Designing a minibinder against a Zn-ribbon OB-fold protein

The binder covers a patch of strands and neighbouring loops, part hydrophobic and part charged, on a Zn-ribbon domain-containing OB-fold protein from Burkholderiaceae. All structures and outcomes here are model predictions, untested by experiment.

Target sequence: MNLVVFRCGQCDTVVFPARYFCPHCGVADWEAQVVEAGTIEETTAVRHRVGAQHGEAVHLATVRTTAGPRVIARLDKPMHAGDTLWLELDDAMRVLGHAARQSVPDPQIR

Starting binder, 87 residues: GPEAEVFVERRERNGRPVVRLYVLPPGGAAEYIEIEAKSKSAEEAAVEKLIRRVRELADQYSPATVERMLAALRELLAEIRAERAAQ

Here is the predicted structure of the unmutated complex.
């Protein structure tokens, strides 16, 4: 599923998730903007501290998206600062980051 | 819908402990809140301060998310206290 952000048509404030009113100017006039990729600024490995399963590392990245904002993505494998990352939402609406573009055999054939 | 994920991380910056709390809501508007301790001996107090800050910011999140944030920080606090007791 595509990751989208929402830009206020009046004042260009960007929010996520969707809001009914713009928090800056109060207008309800939103434009969805798809975000597909970004560059990793920082990575980390974290561990759940709540729940039954201990020791499971979750890899996160702080990503500067091509749309400008930074997001935090869950990685499917360890990656490094400076790497290009492809972004999507999973079925649980989590931001996922992939090292390789998913299911795209050749960009010039699209 | 899906609930926000919460993670706690112990980091170091210029020899000083940093505690970072990630809040990953569904749909990508993730953020973190952090606090730096002046020394390793101050790390426990820094976590207690971060707990208080979460309570001050609680109206910006759902009650379930706040409870997850506090639970994660309390578990970290217990971990730090156990480390100190083992010395």
């Amino acid at each position: 599923m595509n990751l989208v952000v929402f830009r206020c048509g009046q004042c260009d404030t960007v929010v996520f998730p969707a809001r009914y009113f713009c928090p800056h100017c109060g207008v309800a006039d939103w434009e969805a903007q798809v975000v597909e990729a970004g560059t990793i600024e920082e990575t980390t490995a974290v561990r759940h501290r709540v729940g039954a399963q201990h020791g499971e590392a979750v890899h996160l990245a702080t990503v500067r998206t091509t749309a400008g904002p930074r997001v935090i993505a869950r990685l499917d494998k360890p990656m490094h600062a400076g790497d290009t990352l492809w972004l999507e939402l999973d079925d649980a609406m989590r931001v996922l980051g992939h090292a390789a573009r998913q299911s795209v055999p050749d960009p010039q054939i699209r | 819908g899906p609930e926000a994920e919460v993670f706690v991380e112990r980091r170091e910056r210029n020899g000083r402990p940093v505690v970072r709390l990630y809040v990953l809501p569904p749909g990508g508007a993730a953020e973190y809140i952090e606090i730096e301790a002046k020394s390793k001996s101050a790390e426990e107090a820094a976590v207690e301060k971060l707990i208080r800050r979460v309570r001050e910011l609680a109206d910006q999140y759902s009650p379930a998310t706040v409870e997850r944030m506090l639970a994660a920080l309390r578990e970290l606090l217990a971990e730090i206290r156990a480390e100190r007791a083992a010395q």

Mutations are always in the binder. Each trial is made from the running best, initially the starting binder, and compared with it.

Problem: Trial 1 makes G27N and Y32R. Loop residue G27 shares a backbone hydrogen bond with target M93, and Y32, on strand 3, grazes target R70 and I72. How does the pair change binding?

Solution: It boosts predicted binding, and both mutations enter the running best. R32 forms a salt bridge with target E42, hydrogen-bonds to T62 and rests against I72, while N27 only brushes target A92. Arginine's reach and charge probably explain the gain, though neither mutation is tested alone.

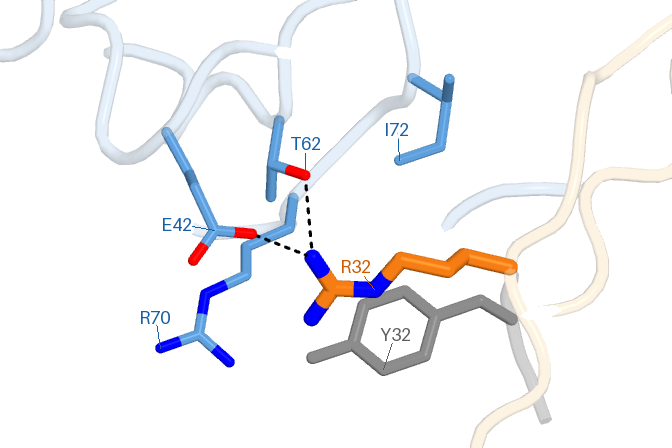
Y32R near target E42, T62, R70 and I72, with the old side chain gray, the new one orange and target residues blue. These views use one predicted model apiece and draw its polar contacts as dashes; the discussion ignores those that don't recur across predictions.

Problem: Trial 2 makes P25K and E75R. Loop residue P25 grazes target R94, and E75, on helix 2, forms a salt bridge with target R49. Is this a neutral change?

Solution: No, it is predicted to be highly detrimental and is dropped. The binder has no reliable placement. Both mutations put positive charge near a target arginine, so repulsion is plausible.

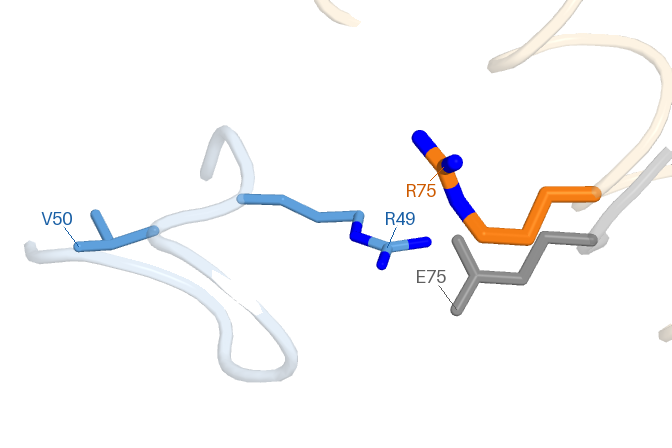
E75R with target R49 and V50.

Problem: Trial 3 makes R20M and P26A. R20, on strand 2, pairs with target E42, and loop residue P26 brushes target A92 and R94. Is this a gain in affinity?

Solution: No, predicted affinity falls, and the running best stands. M20 merely grazes target T44, and A26 target A92 and M93. Binder R13 picks up E42, but binder E75 loses target R49. The lost charge pairs or a looser loop may be responsible.

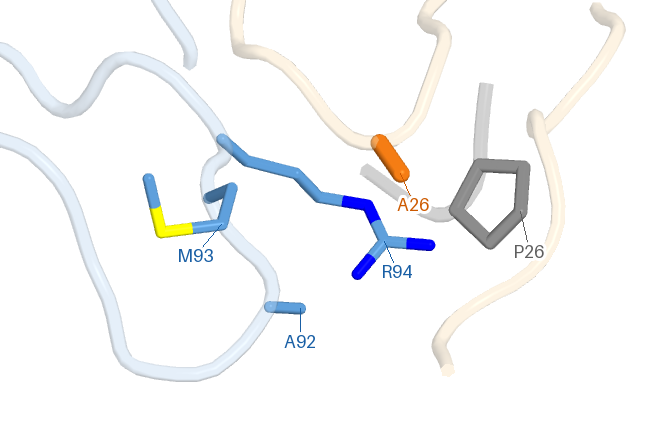
P26A with target A92, M93 and R94.

Problem: Trial 4 makes L24V and E75G. L24, on strand 2, lies against target L60, and E75 pairs with target R49. Does this help, hurt or make no difference?

Solution: It is neutral in the prediction and is not kept. V24 just reaches target L60 and R74, and both G75 and binder E79 lose hold of target R49. Those bridges seem dispensable here, although a new one from binder R13 to target E42 may compensate.

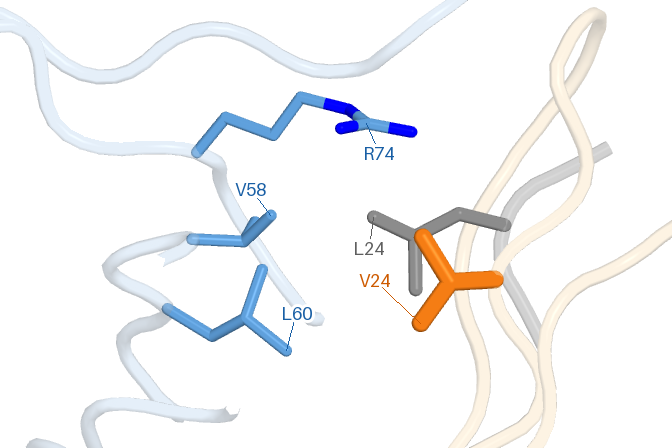
L24V with target V58, L60 and R74.

Problem: Trial 5 makes E9N and G28T. E9, on strand 1, hydrogen-bonds to target T44, and loop residue G28 skims target A92, M93 and R94. What is the verdict?

Solution: Unfavourable; predicted binding goes down, and the pair is discarded. N9 keeps the hydrogen bond and adds contact with target V46, but T28 has no lasting contact. The loop may need glycine's flexibility, though the lost charge at 9 could also matter.

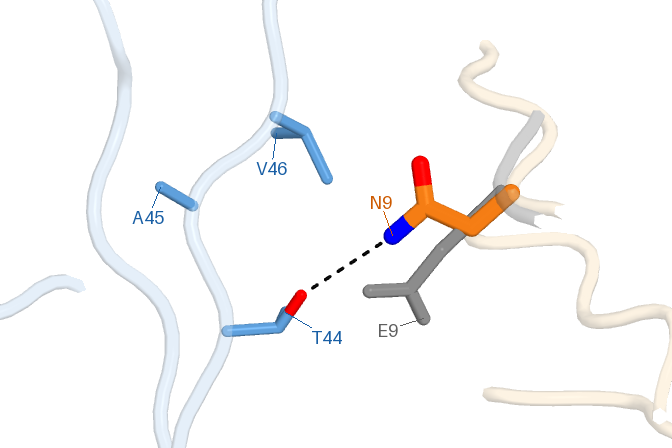
E9N with target T44, A45 and V46.

Problem: Trial 6 makes F7N and N27V. F7, on strand 1, lies across target V46, R47, H48 and V58, and N27 brushes target A92. Would the pair be worth keeping?

Solution: Not especially; predicted binding barely changes, so the running best stays. N7 retains only target V46, V27 still brushes A92, and the binder's bridges to target R49 disappear. The contacts do not explain why these losses cost so little.

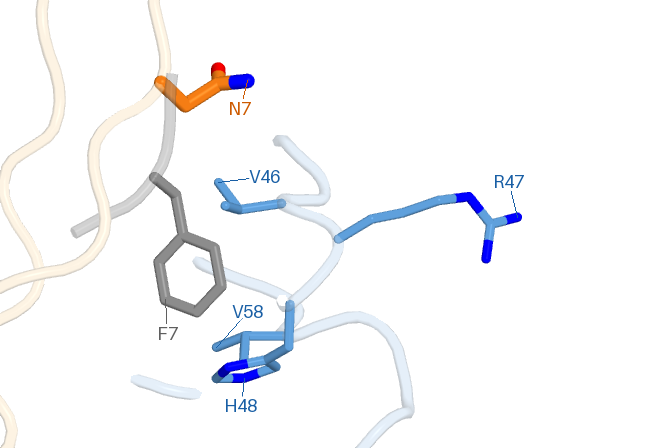
F7N with target V46, R47, H48 and V58.

Problem: Trial 7 makes Y22S and E31H. Y22, on strand 2, covers target T44, V46 and L60, and E31, on strand 3, grazes target I72. What happens to binding?

Solution: Predicted binding erodes severely, and neither mutation is kept. No dependable complex emerges. Serine is probably too small and polar to cover the surface under the tyrosine ring.

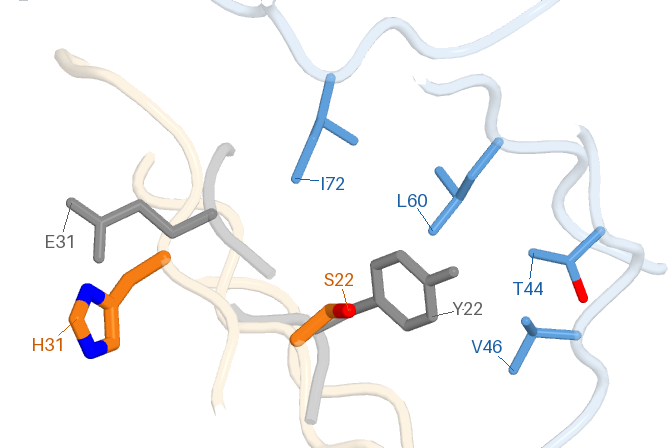
Y22S and E31H with target T44, V46, L60 and I72.

Problem: Trial 8 makes E9F and R32D. E9 hydrogen-bonds to target T44, and R32 engages target E42, T62 and I72. Is the change neutral?

Solution: No, it is computed to be very detrimental and is rejected. The binder's position becomes uncertain. Aspartate would likely repel target E42, and phenylalanine cannot supply the hydrogen bond to T44.

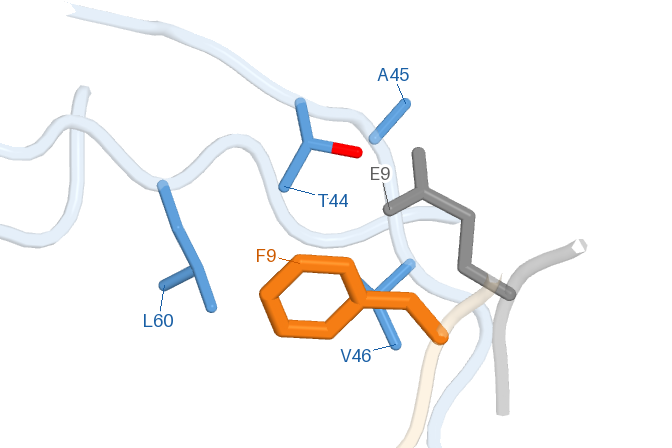
E9F with target T44, A45, V46 and L60.

Problem: Trial 9 makes E5A and E31R. E5, on strand 1, hydrogen-bonds to target H48 and pairs with R74, while E31 grazes target I72. Does affinity rise?

Solution: No, predicted affinity is about unchanged, and the running best remains. A5 only brushes target H48, and R31 makes no persistent contact. The polar links of E5 may be worth little, perhaps because water competes for them.

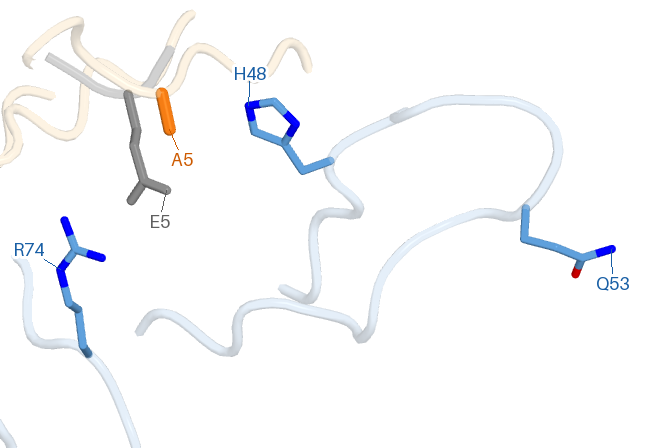
E5A with target H48, Q53 and R74.

Problem: Trial 10 makes Y22W and E31F. Y22 covers target T44, V46 and L60, and E31 grazes target I72. How does the pair rate?

Solution: It helps predicted binding, and both mutations join the running best. W22 lies against target T44, L60 and I72, whereas F31 still only grazes I72. The larger ring plausibly covers this mostly hydrophobic patch better, though F31 may contribute.

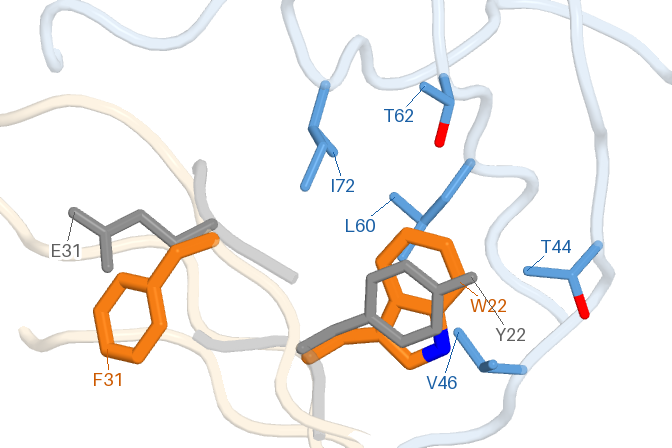
Y22W and E31F with target T44, V46, L60, T62 and I72.

Problem: Trial 11 makes L24V and A30D. L24 rests against target L60 and R94, and loop residue A30 against target I72. What verdict do they earn?

Solution: Strongly unfavourable; predicted binding drops, and the pair is set aside. The model cannot place the binder reliably. L24V was tolerated in trial 4, in an earlier design, so suspicion falls on aspartate's charge beside hydrophobic I72.

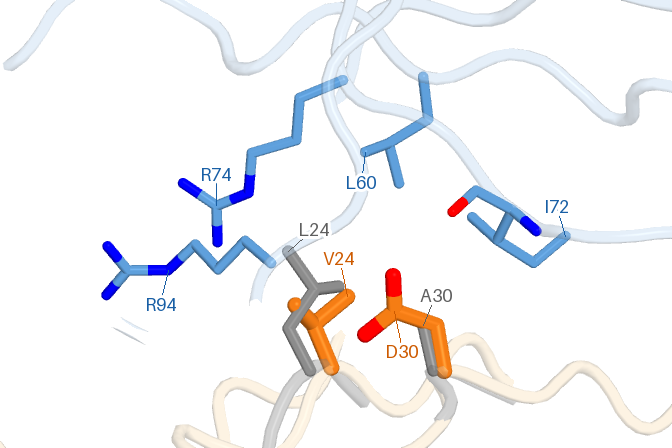
L24V and A30D with target L60, I72, R74 and R94.

Problem: Trial 12 makes A29P and E79D. Loop residue A29 sits against target F16 and P17, while E79, on helix 2, now has no stable contact. Are they worth adopting?

Solution: Yes, predicted binding improves, and both enter the running best. P29 keeps the contact with target F16 and P17, and D79 forms a salt bridge with target R49, though binder E5 loses its bridge to target R94. A stiffer loop, the new charge pair or both could explain it.

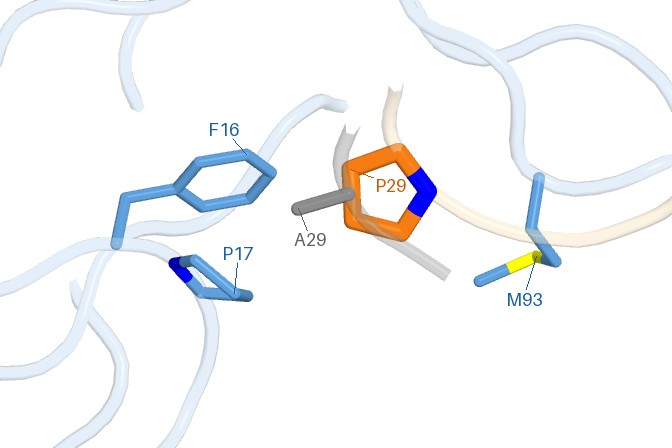
A29P with target F16, P17 and M93.

Problem: Trial 13 makes F31Y and E75K. F31 grazes target I72, and E75 lies against target R49 in a salt bridge. How is binding affected?

Solution: Predicted binding erodes sharply, so the running best holds. Y31 still grazes I72, but K75 has no regular partner, and binder strand 1 loses contacts with target T44, V58 and R74. Repulsion between lysine and R49 may shift the binder.

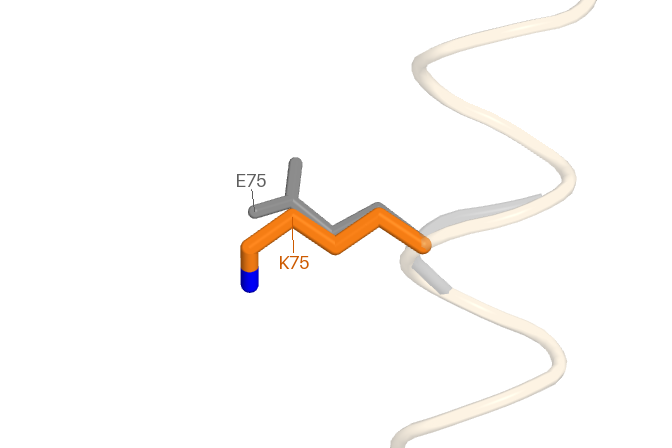
E75K, with the old binder laid onto the new pose and no target residue near enough to draw.

Problem: Trial 14 makes R10M and E75D. R10, on strand 1, has no lasting target contact, and E75 pairs with target R49. Is this neutral for binding?

Solution: No, it is predicted to be detrimental and is not kept. D75 preserves the bridge, M10 stays off the target, and the binder even gains links to target R94. The contacts do not account for the decline.

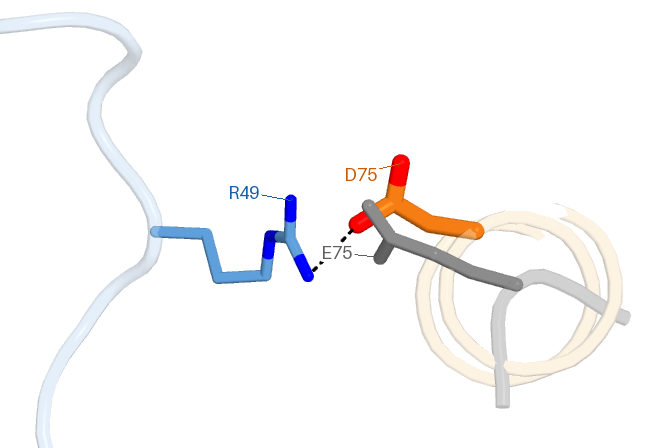
E75D with target R49.

Problem: Trial 15 makes F7H and W22V. F7 lies across target V46, R47, H48 and V58, and W22 covers target T44, L60 and I72. Do these substitutions gain affinity?

Solution: No, predicted affinity falls steeply, and both are dropped. No trustworthy arrangement is found. Since position 7 earlier tolerated asparagine, losing the large ring at 22 is the likelier cause, echoing Y22S.

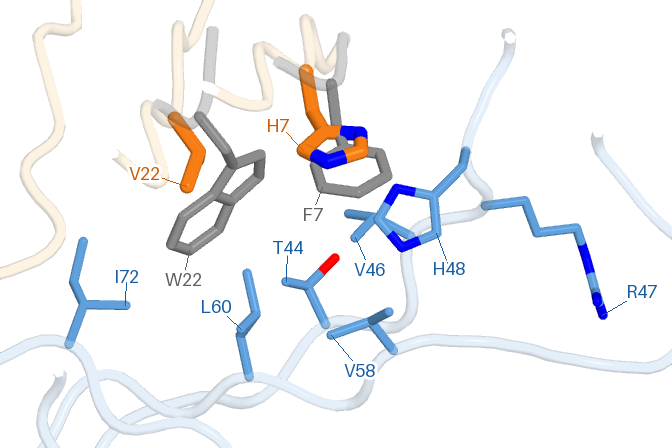
F7H and W22V with target T44, V46, R47, H48, V58, L60 and I72.

Problem: Trial 16 makes F7Y and R32A. F7 spans target V46, R47, H48 and V58, and R32 bonds to target E42 and T62. Is this helpful, harmful or neutral?

Solution: It hurts predicted binding badly and is rejected. Y7 keeps the same partners, but A32 only skims target I72. Binder E75 also loses target R49, and new links to target R94 do not make up the loss. Removing the arginine probably does most of the damage.

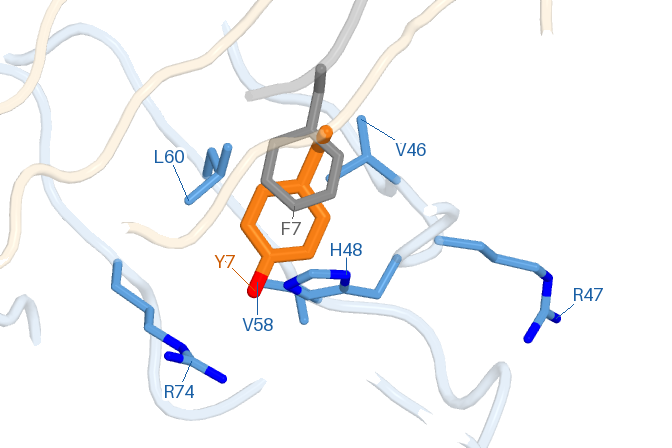
F7Y with target V46, R47, H48, V58, L60 and R74.

Problem: Trial 17 makes L24Y and A30L. L24 rests against target L60, and A30 against target I72. What is the verdict on binding?

Solution: Very unfavourable in the prediction; the running best is retained. The binder finds no convincing placement. Both side chains grow where the surfaces already meet, suggesting crowding.

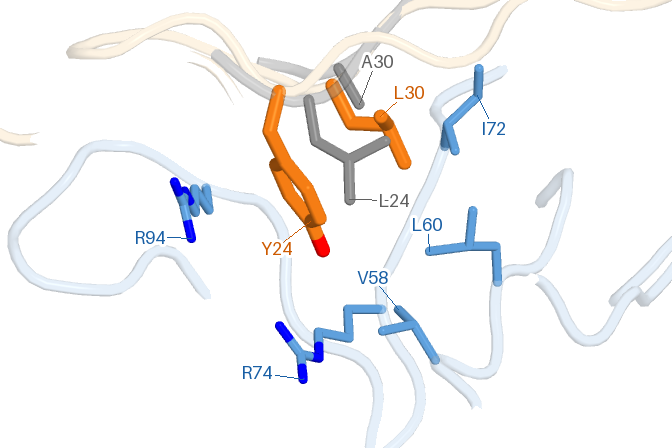
L24Y and A30L with target V58, L60, I72, R74 and R94.

Problem: Trial 18 makes A30R and E75V. A30 sits against target I72, and E75 pairs with target R49. Would these be worth keeping?

Solution: No, predicted binding declines greatly, and they are discarded. The complex cannot be modelled with confidence. Position 75 earlier tolerated glycine, whereas every larger residue at 30 accompanies a steep loss, so lack of room beside I72 is the likelier reason.

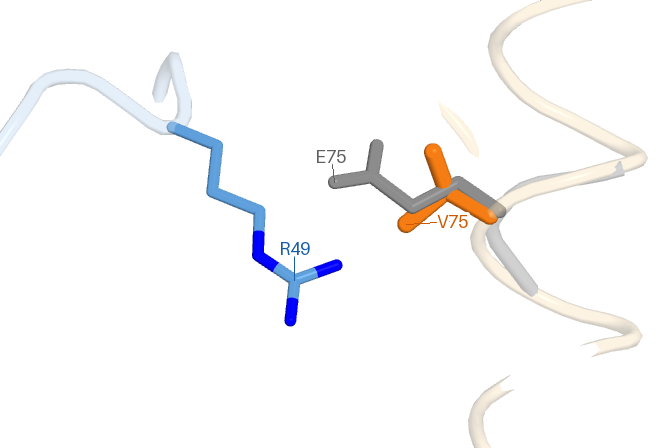
E75V with target R49, the variant laid onto the earlier design's pose.

The overall best is the design from trial 12, carrying Y22W, G27N, A29P, E31F, Y32R and E79D. Its interface is confidently modelled, and it is predicted to bind far better than the starting binder.

Final binder: GPEAEVFVERRERNGRPVVRLWVLPPNGPAFRIEIEAKSKSAEEAAVEKLIRRVRELADQYSPATVERMLAALRELLADIRAERAAQ

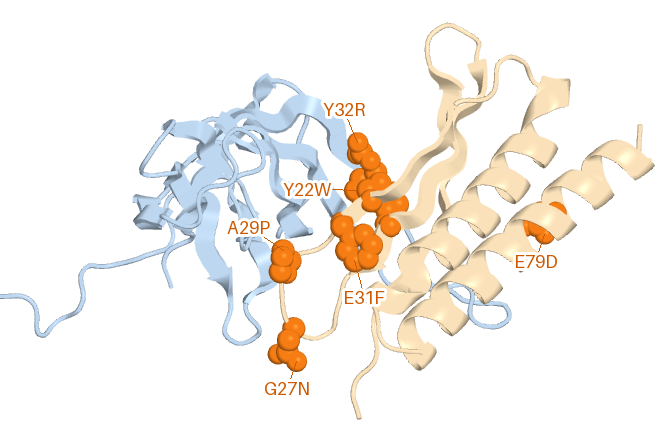
The final complex, with the target pale blue, the binder pale orange and side chains that differ from the start as orange spheres.

What does this target want? Because the mutations came in pairs, each preference is an inference. The predictions favor a large aromatic at binder position 22, tryptophan in the best design, over target T44, L60 and I72. They favor arginine at 32, reaching target E42 and T62, with binder R11 and R20 also pairing with E42. In the binder's loop they favor glycine at 28, whose backbone bonds to target A92, proline at 29 against target F16 and P17, and a small alanine at 30 against target I72.

Around these, the best design has leucine at 24 against target L60, glutamate at 9 bonding to target T44, and acids at 75 and 79 facing target R49. Binder E5 and F7 make several contacts yet appear more replaceable. The predictions argue against small side chains at 22, bulk or charge at 30, tyrosine at 24, losing the positive charge at 32, and placing a positive charge at 75.